The target is a bacterial polyketide cyclase.

Target sequence: MATIYKEFIVEADASRVWDALRDFGAVHTRLAPGFLTGCELDGKGARIVSFANGLVARELLVGIDEANSRLAYTVTGGKASHHHASAQVFALGEGRSRFVWITDVLPDELAAYIEPMMVQGGVAMKKTLEAAG

Starting nanobody, numbered sequentially along the chain: QVQLQESGGGLVQAGGSLRLSCAASGSIDSYDLVGWYRQAPGKEREFVAAIVWGGRLNYADSVKGRFTISRDNAKNTVYLQMNSLKPEDTAVYYCAVLDKYRPEDGYWGQGTQVTVSS

Co-folded model of the target and the binder:
Amino acid sequence: MATIYKEFIVEADASRVWDALRDFGAVHTRLAPGFLTGCELDGKGARIVSFANGLVARELLVGIDEANSRLAYTVTGGKASHHHASAQVFALGEGRSRFVWITDVLPDELAAYIEPMMVQGGVAMKKTLEAAG
Amino acid sequence: QVQLQESGGGLVQAGGSLRLSCAASGSIDSYDLVGWYRQAPGKEREFVAAIVWGGRLNYADSVKGRFTISRDNAKNTVYLQMNSLKPEDTAVYYCAVLDKYRPEDGYWGQGTQVTVSS
Repeated sequence: MATIYKEFIVEADASRVWDALRDFGAVHTRLAPGFLTGCELDGKGARIVSFANGLVARELLVGIDEANSRLAYTVTGGKASHHHASAQVFALGEGRSRFVWITDVLPDELAAYIEPMMVQGGVAMKKTLEAAG
Repeated sequence: QVQLQESGGGLVQAGGSLRLSCAASGSIDSYDLVGWYRQAPGKEREFVAAIVWGGRLNYADSVKGRFTISRDNAKNTVYLQMNSLKPEDTAVYYCAVLDKYRPEDGYWGQGTQVTVSS
């Protein structure tokens, strides 16, 4: 059983961070350019994101919670029997935000691949969000 | 286990075309990606083109519109048609099959040299 919890400080207002995060089809430009090289909406509620190594993932939107600045999505396909994630933004004031990214995955051994990818994604997101602001 | 054998590389003038082939010695259907990568001298290996799950085609921006990946299931062979070649396309081209969750556990061919002269 694996839950991967990542958090980092973003030197940008929470509203600006959330605006980028909630823009589901623009993840490869507004959130994690370089880490992601493409994104296409599939017309069935998911985004197909492309990574620099050529692999893709289908991320089905589960929820956009405007009141709590929380995006939830499920990664479908592949060998995971369960792969769900959420990203949430908390205001810290003074142009600063806390970004929390959680992934739950089964089977457990997949966490060894997913966690390093989340570290790389977090670096890209922090860089991009801070450059915009 | 899968073994991959590339062929079709060579020397070609800028603006020319080449077709690379990758013959596979086992089922490649269980992998999340079947595709082509390239490595120029002194550079890291980079993604070129792939067929990914669901049959979707994925291309690096630098080759989009010029390269076409395809596959012949009867021959268990993947092709890369390369048109409008540029000197920047000079590299060793590798065929690979990768797993989404364990991409480092994939299988790679030995590579075929493509040289594009100006």

All structures and changes in binding described here are computed predictions, not measurements.

## Edits across the three loops

What does L33Y+N58S+Y101F do to the starting nanobody? It is predicted to be strongly deleterious, and no reliable complex emerges. Originally, binder L33 in CDR1 rests against target G54 and L55, while N58 in CDR2 hydrogen-bonds to the G54 backbone. Y101 in CDR3 lies among target G78, K79, A80, H83, L110 and I114, hydrogen-bonding to H83. With all three changed, none can be singled out.

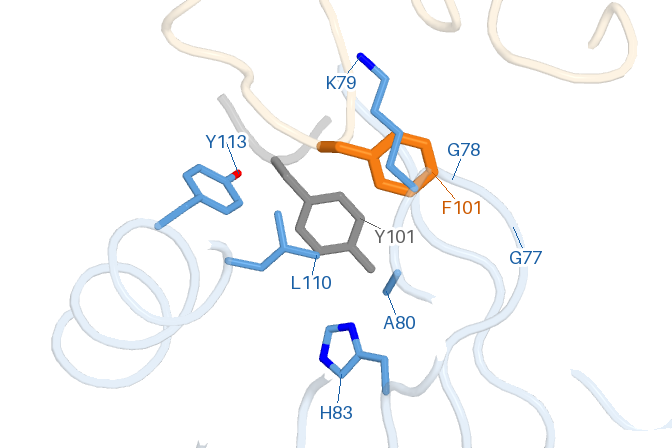
Y101F laid onto the earlier pose near target K79, A80 and H83, with the old side chain gray, the new one orange and the target blue. The close-ups each come from a single predicted structure, whose polar contacts are dashed; the description keeps to bonds found in a majority of the models.

## Lysine at 102

How does R102K in CDR3 compare with the start? It is predicted to be neutral. The arginine only grazes target E109 and L110, whereas the lysine leans on target Y113, and binder K100 gains a hydrogen bond to the target's T76 backbone. The charge is preserved, and the new contacts bring no clear advantage, so the starting design stays.

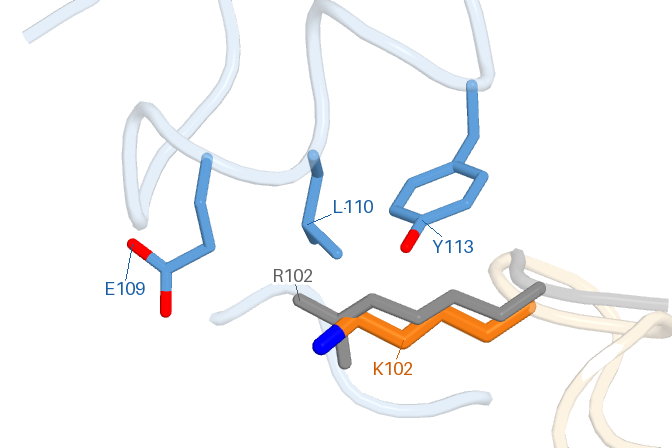
R102K beside target E109, L110 and Y113.

## Methionine at 100

What happens with K100M, also in CDR3? Predicted affinity rises, making this the best design so far. The lysine skims target L55, V56 and V75 through G78, while the methionine settles against target A57. An uncharged, greasy side chain probably suits this largely nonpolar patch better than a charge that is costly to bury.

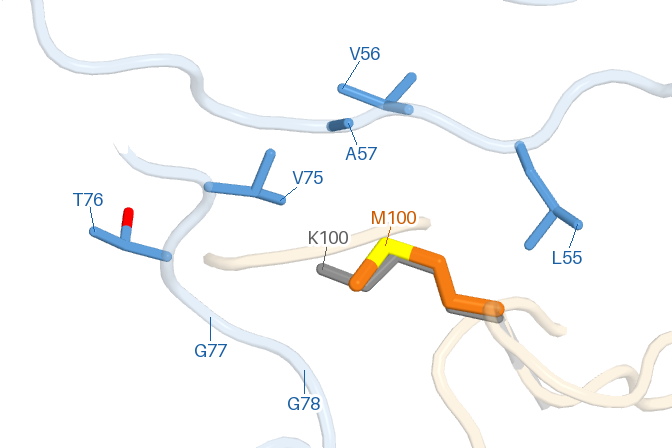
K100M among target L55, A57 and V75 through G78.

## Threonine at 32

With M100 in place, what does D32T in CDR1 do? The design is predicted to bind worse and is set aside. Both side chains only brush the target around L55 and G77. Binder W53 gains contact with target I48, and M100 with target G78, but binder D99 loses its salt bridge to target K79. That indirect loss may explain the decline.

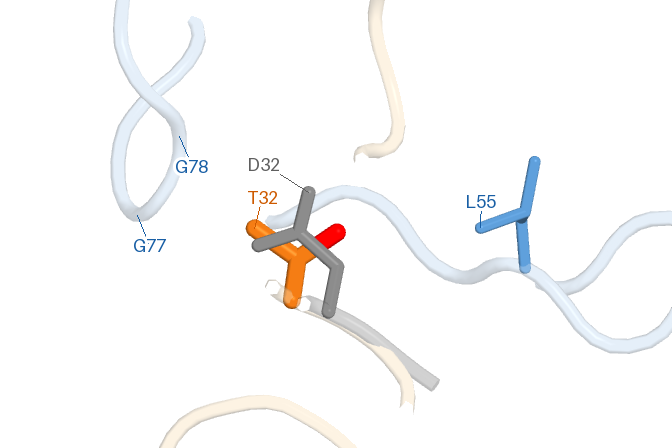
D32T near target L55, G77 and G78.

## Positions 33, 101 and 103

How does L33F+Y101R+P103E fare? It scores far below the best design so far, with no dependable placement on the target. Binder L33 and P103 both previously touch target L55, and Y101 sits beside target K79. Arginine next to that lysine, or glutamate against a leucine, could be unfavorable, but the edits are not tested separately.

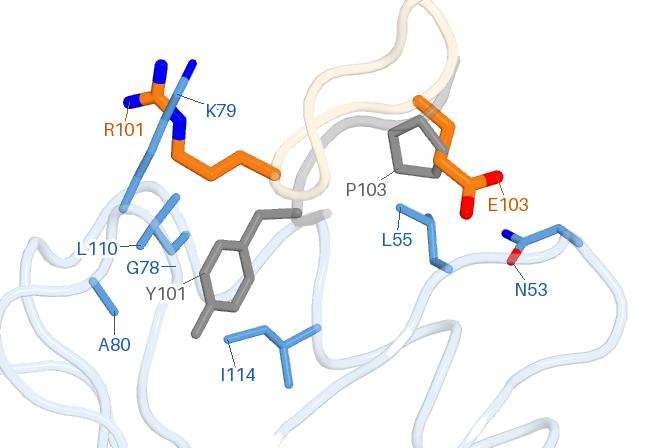
Y101R and P103E laid onto the earlier pose, near target L55, K79 and L110.

## Glutamate at 101

What about Y101E alone? Predicted affinity is essentially unchanged, and the edit is not adopted here. The glutamate keeps the tyrosine's contacts with target G78, K79, L110 and I114, but trades the H83 hydrogen bond for bonds to the backbone of K79 and A80. Binder D32 also gains a salt bridge to K79, while W53 and M100 reach target I48 and V75. The gains seem to balance the loss of the ring.

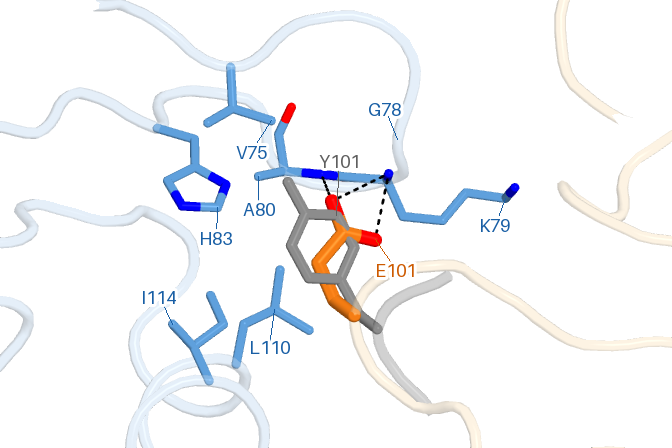
Y101E with target K79, A80, H83, L110 and I114.

## Edits along CDR3

What follows from L98R+Y101M+E104V? The combination is predicted to destabilize the complex greatly. Of the tyrosine's broad contact patch, binder M101 retains only target L110. V104 loses the glutamate's contact with target Y113, R98 merely grazes target N53, and binder P103 leaves target L55. Much of CDR3 appears to disengage, though no single edit can be blamed.

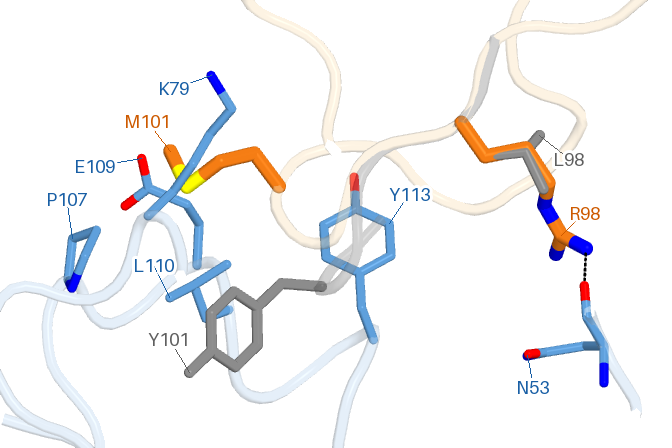
Y101M and L98R, with the old binder laid onto the new pose, near target N53, K79 and L110.

## Positions 33, 99 and 104

Where does L33F+D99T+E104L land? Its score falls far below that of the best design so far, and its docking is uncertain. Threonine cannot reproduce the salt bridge from binder D99 to target K79. The other edits put a ring where L33 meets target G54 and L55, and remove the acid beside target Y113. Any of these could contribute.

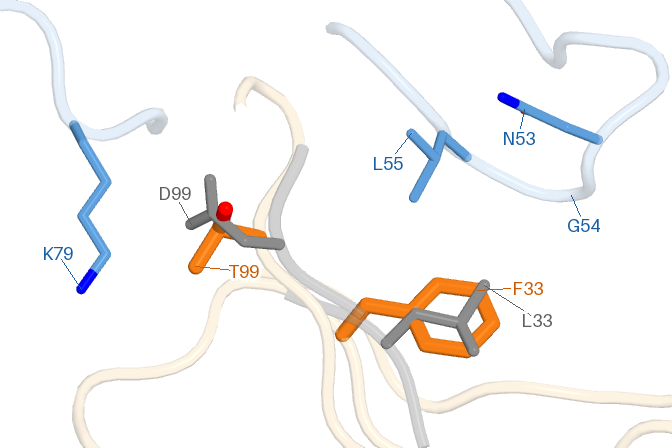
L33F and D99T near target G54, L55 and K79.

## Positions 58, 98 and 101

What is the effect of N58L+L98N+Y101W? Predicted affinity drops sharply, and the model finds no convincing arrangement. Leucine lacks the amide with which binder N58 can bond to the target's G54 backbone. Position 98 turns polar near target L55, and tryptophan needs more room than tyrosine beside target K79. These are possible causes only.

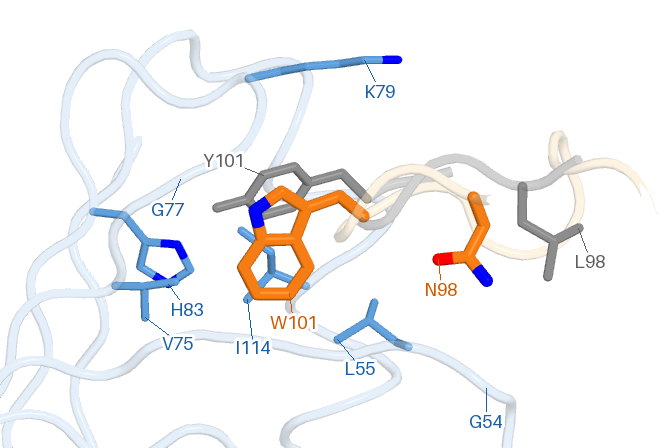
Y101W and L98N near target L55, K79, H83 and I114.

## Acids in CDR1, histidine at 101

How does D32E+L33E+Y101H compare? It is predicted to bind much worse, without a trustworthy complex to inspect. Binder D32 has only slight contact beforehand, whereas L33 lies against target G54 and L55, where a charge may be unwelcome. Histidine also changes the reach and bonding of position 101. The separate effects remain unknown.

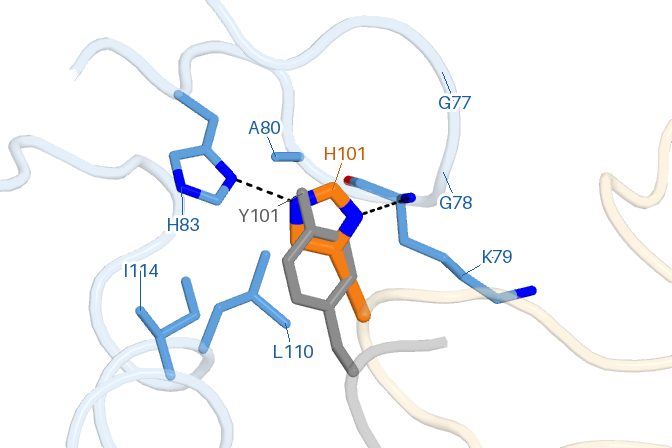
Y101H near target K79, A80, H83 and L110.

## Positions 33, 100 and 101

What does L33T+M100L+Y101E bring? It is predicted to be beneficial and becomes the best design so far. Binder T33 keeps contact with target L55 while releasing G54. L100 spreads across target L55, A57 and G78, where methionine engages just A57, and E101 again bonds to the K79 and A80 backbone.

Binder D32 now meets G78 and forms a salt bridge with K79, and W53 reaches target I48, although R56 loses its salt bridge to target E40. Since Y101E alone is predicted to be neutral, the gain probably needs at least one of the other edits.

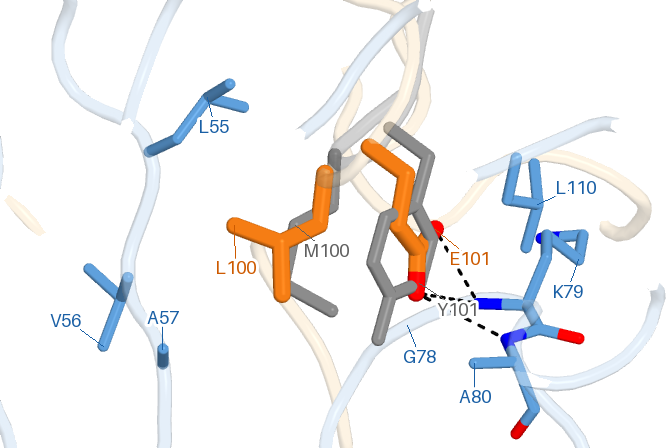
Y101E and M100L against target L55, A57, G78, K79 and A80.

## CDR2 and position 101

On this new background, what does W53F+R56I+E101D do? It is predicted to be highly deleterious. Binder F53 keeps target V56 and G77 and picks up A57, but loses I48, R58 and the tryptophan's hydrogen bond to the V56 backbone. I56 hardly reaches target I48, and D101 keeps its backbone bonds but loses target I114. Binder D32 and T33 also lose their hold, so the shorter side chains together may loosen the whole interface.

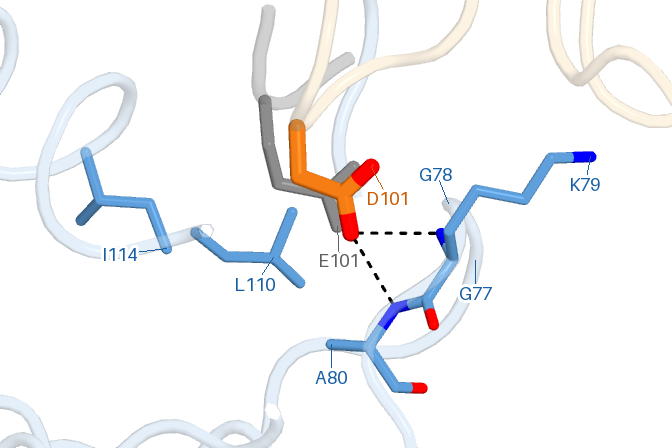
E101D beside target K79, A80, L110 and I114.

## Aromatic rings at 33, 101 and 102

What comes of T33W+E101F+R102Y? The design scores far below the best so far and has no well-defined binding mode. Phenylalanine cannot make glutamate's side-chain hydrogen bonds, and tyrosine cannot replace the salt bridge that binder R102 now forms with target E109. Tryptophan may crowd target L55, consistent with the other designs carrying a ring at 33, though none isolates that change.

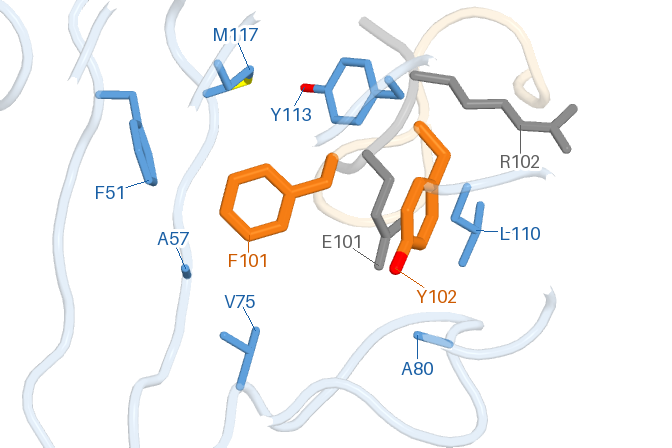
E101F and R102Y near target A80, L110 and Y113.

## Positions 30 and 99

How does S30N+D99G turn out? Predicted affinity falls, and the edits are dropped. Binder S30 has a backbone hydrogen bond to target K79 that N30 does not keep, and glycine removes the D99 salt bridge to the same lysine. Binder D29 moves against K79, while D32 leaves target G78. The weaker hold on K79 is a plausible cause.

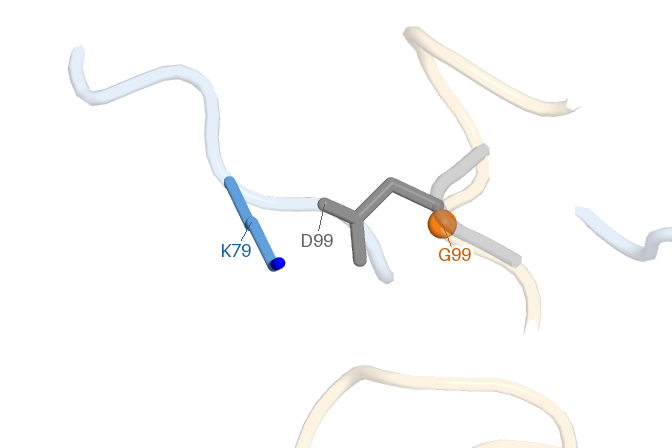
D99G beside target K79.

## Tyrosines at 30 and 98

What does S30Y+L98Y change? The pair is predicted to destabilize the complex and is not kept. Binder Y30 preserves the backbone bond to target K79 and adds side-chain contact, Y98 touches target L55 as leucine does, and R56 regains its salt bridge to target E40. However, binder T33 loses L55 and D32 loses target G78. The rings may nudge CDR1 out of place, though the contacts do not clearly explain the result.

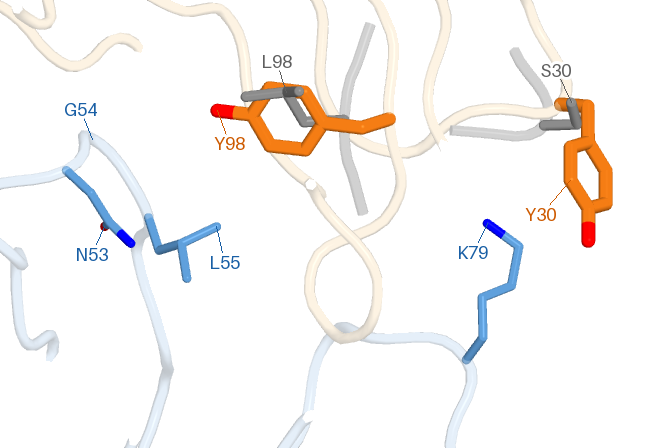
L98Y and S30Y near target L55 and K79.

## Neighbors in CDR1

What happens with Y31K+D32E? The design is predicted to bind better and takes over as the best so far. Binder Y31 only skims target K79, whereas K31 rests against target G78. E32 keeps the salt bridge to K79 and now lies along that lysine instead of G78, while binder S30 loses its backbone bond. Glutamate's extra reach may help, but the credit belongs to the pair. D32E also appears in an earlier, much lower-scoring design, so its companions matter.

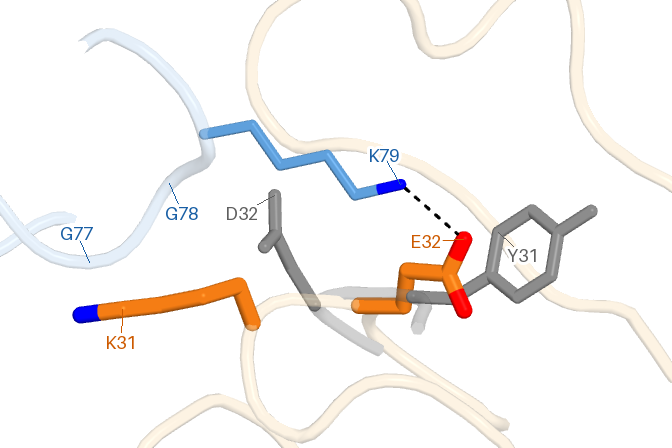
D32E and Y31K beside target G77, G78 and K79.

## Tryptophan at 98

What does L98W do on its own? It is predicted to bind far worse, with no credible complex, and is not kept. Binder L98 sits against target L55, as do T33, L100 and P103. Tryptophan probably overfills this shared space. Designs with arginine, asparagine or tyrosine at 98 also score lower, although each carries other edits.

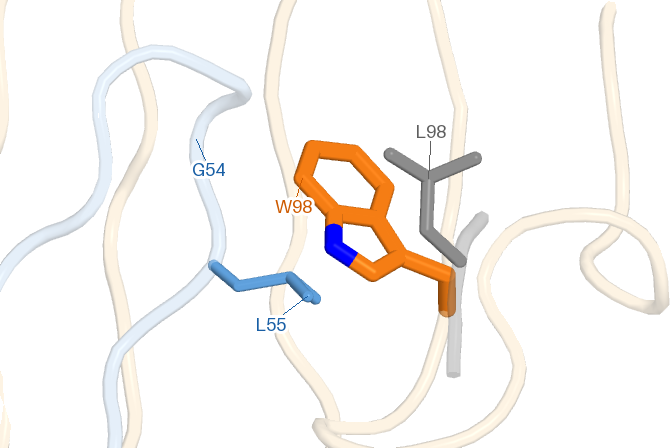
L98W near target G54 and L55.

## What the target favors

The best design overall carries Y31K+D32E+L33T+K100L+Y101E and scores far above the start, with a confidently modelled interface.

Final sequence: QVQLQESGGGLVQAGGSLRLSCAASGSIDSKETVGWYRQAPGKEREFVAAIVWGGRLNYADSVKGRFTISRDNAKNTVYLQMNSLKPEDTAVYYCAVLDLERPEDGYWGQGTQVTVSS

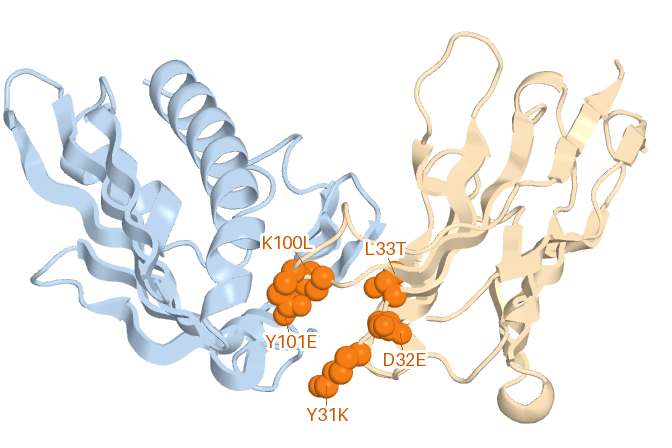
The final complex, with the target pale blue, the binder pale orange and the side chains that differ from the start as orange spheres.

Around target L55 and A57, the predictions favor modest, uncharged side chains: threonine at binder 33, leucine at 98 and 100, and proline at 103. Around target K79 they favor acids, with binder E32 and D99 forming salt bridges and E101 bonding to the K79 and A80 backbone while reaching L110 and I114. Tyrosine at 101 scores about as well in the one direct comparison.

Several unchanged binder residues complete the modelled interface. Y37 and N58 hydrogen-bond to the backbone of target N53 and G54, and F47 covers those same residues. W53 spans target I48, V56, R58 and G77, while R102 and D105 engage target Y113.

The predictions argue against tryptophan at 98, lysine at 100 and threonine at 32. Less certainly, because the evidence comes from combined edits, they disfavor rings or an acid at 33, removing the acid at 99, and shortening the side chains at 53, 56 and 101 together.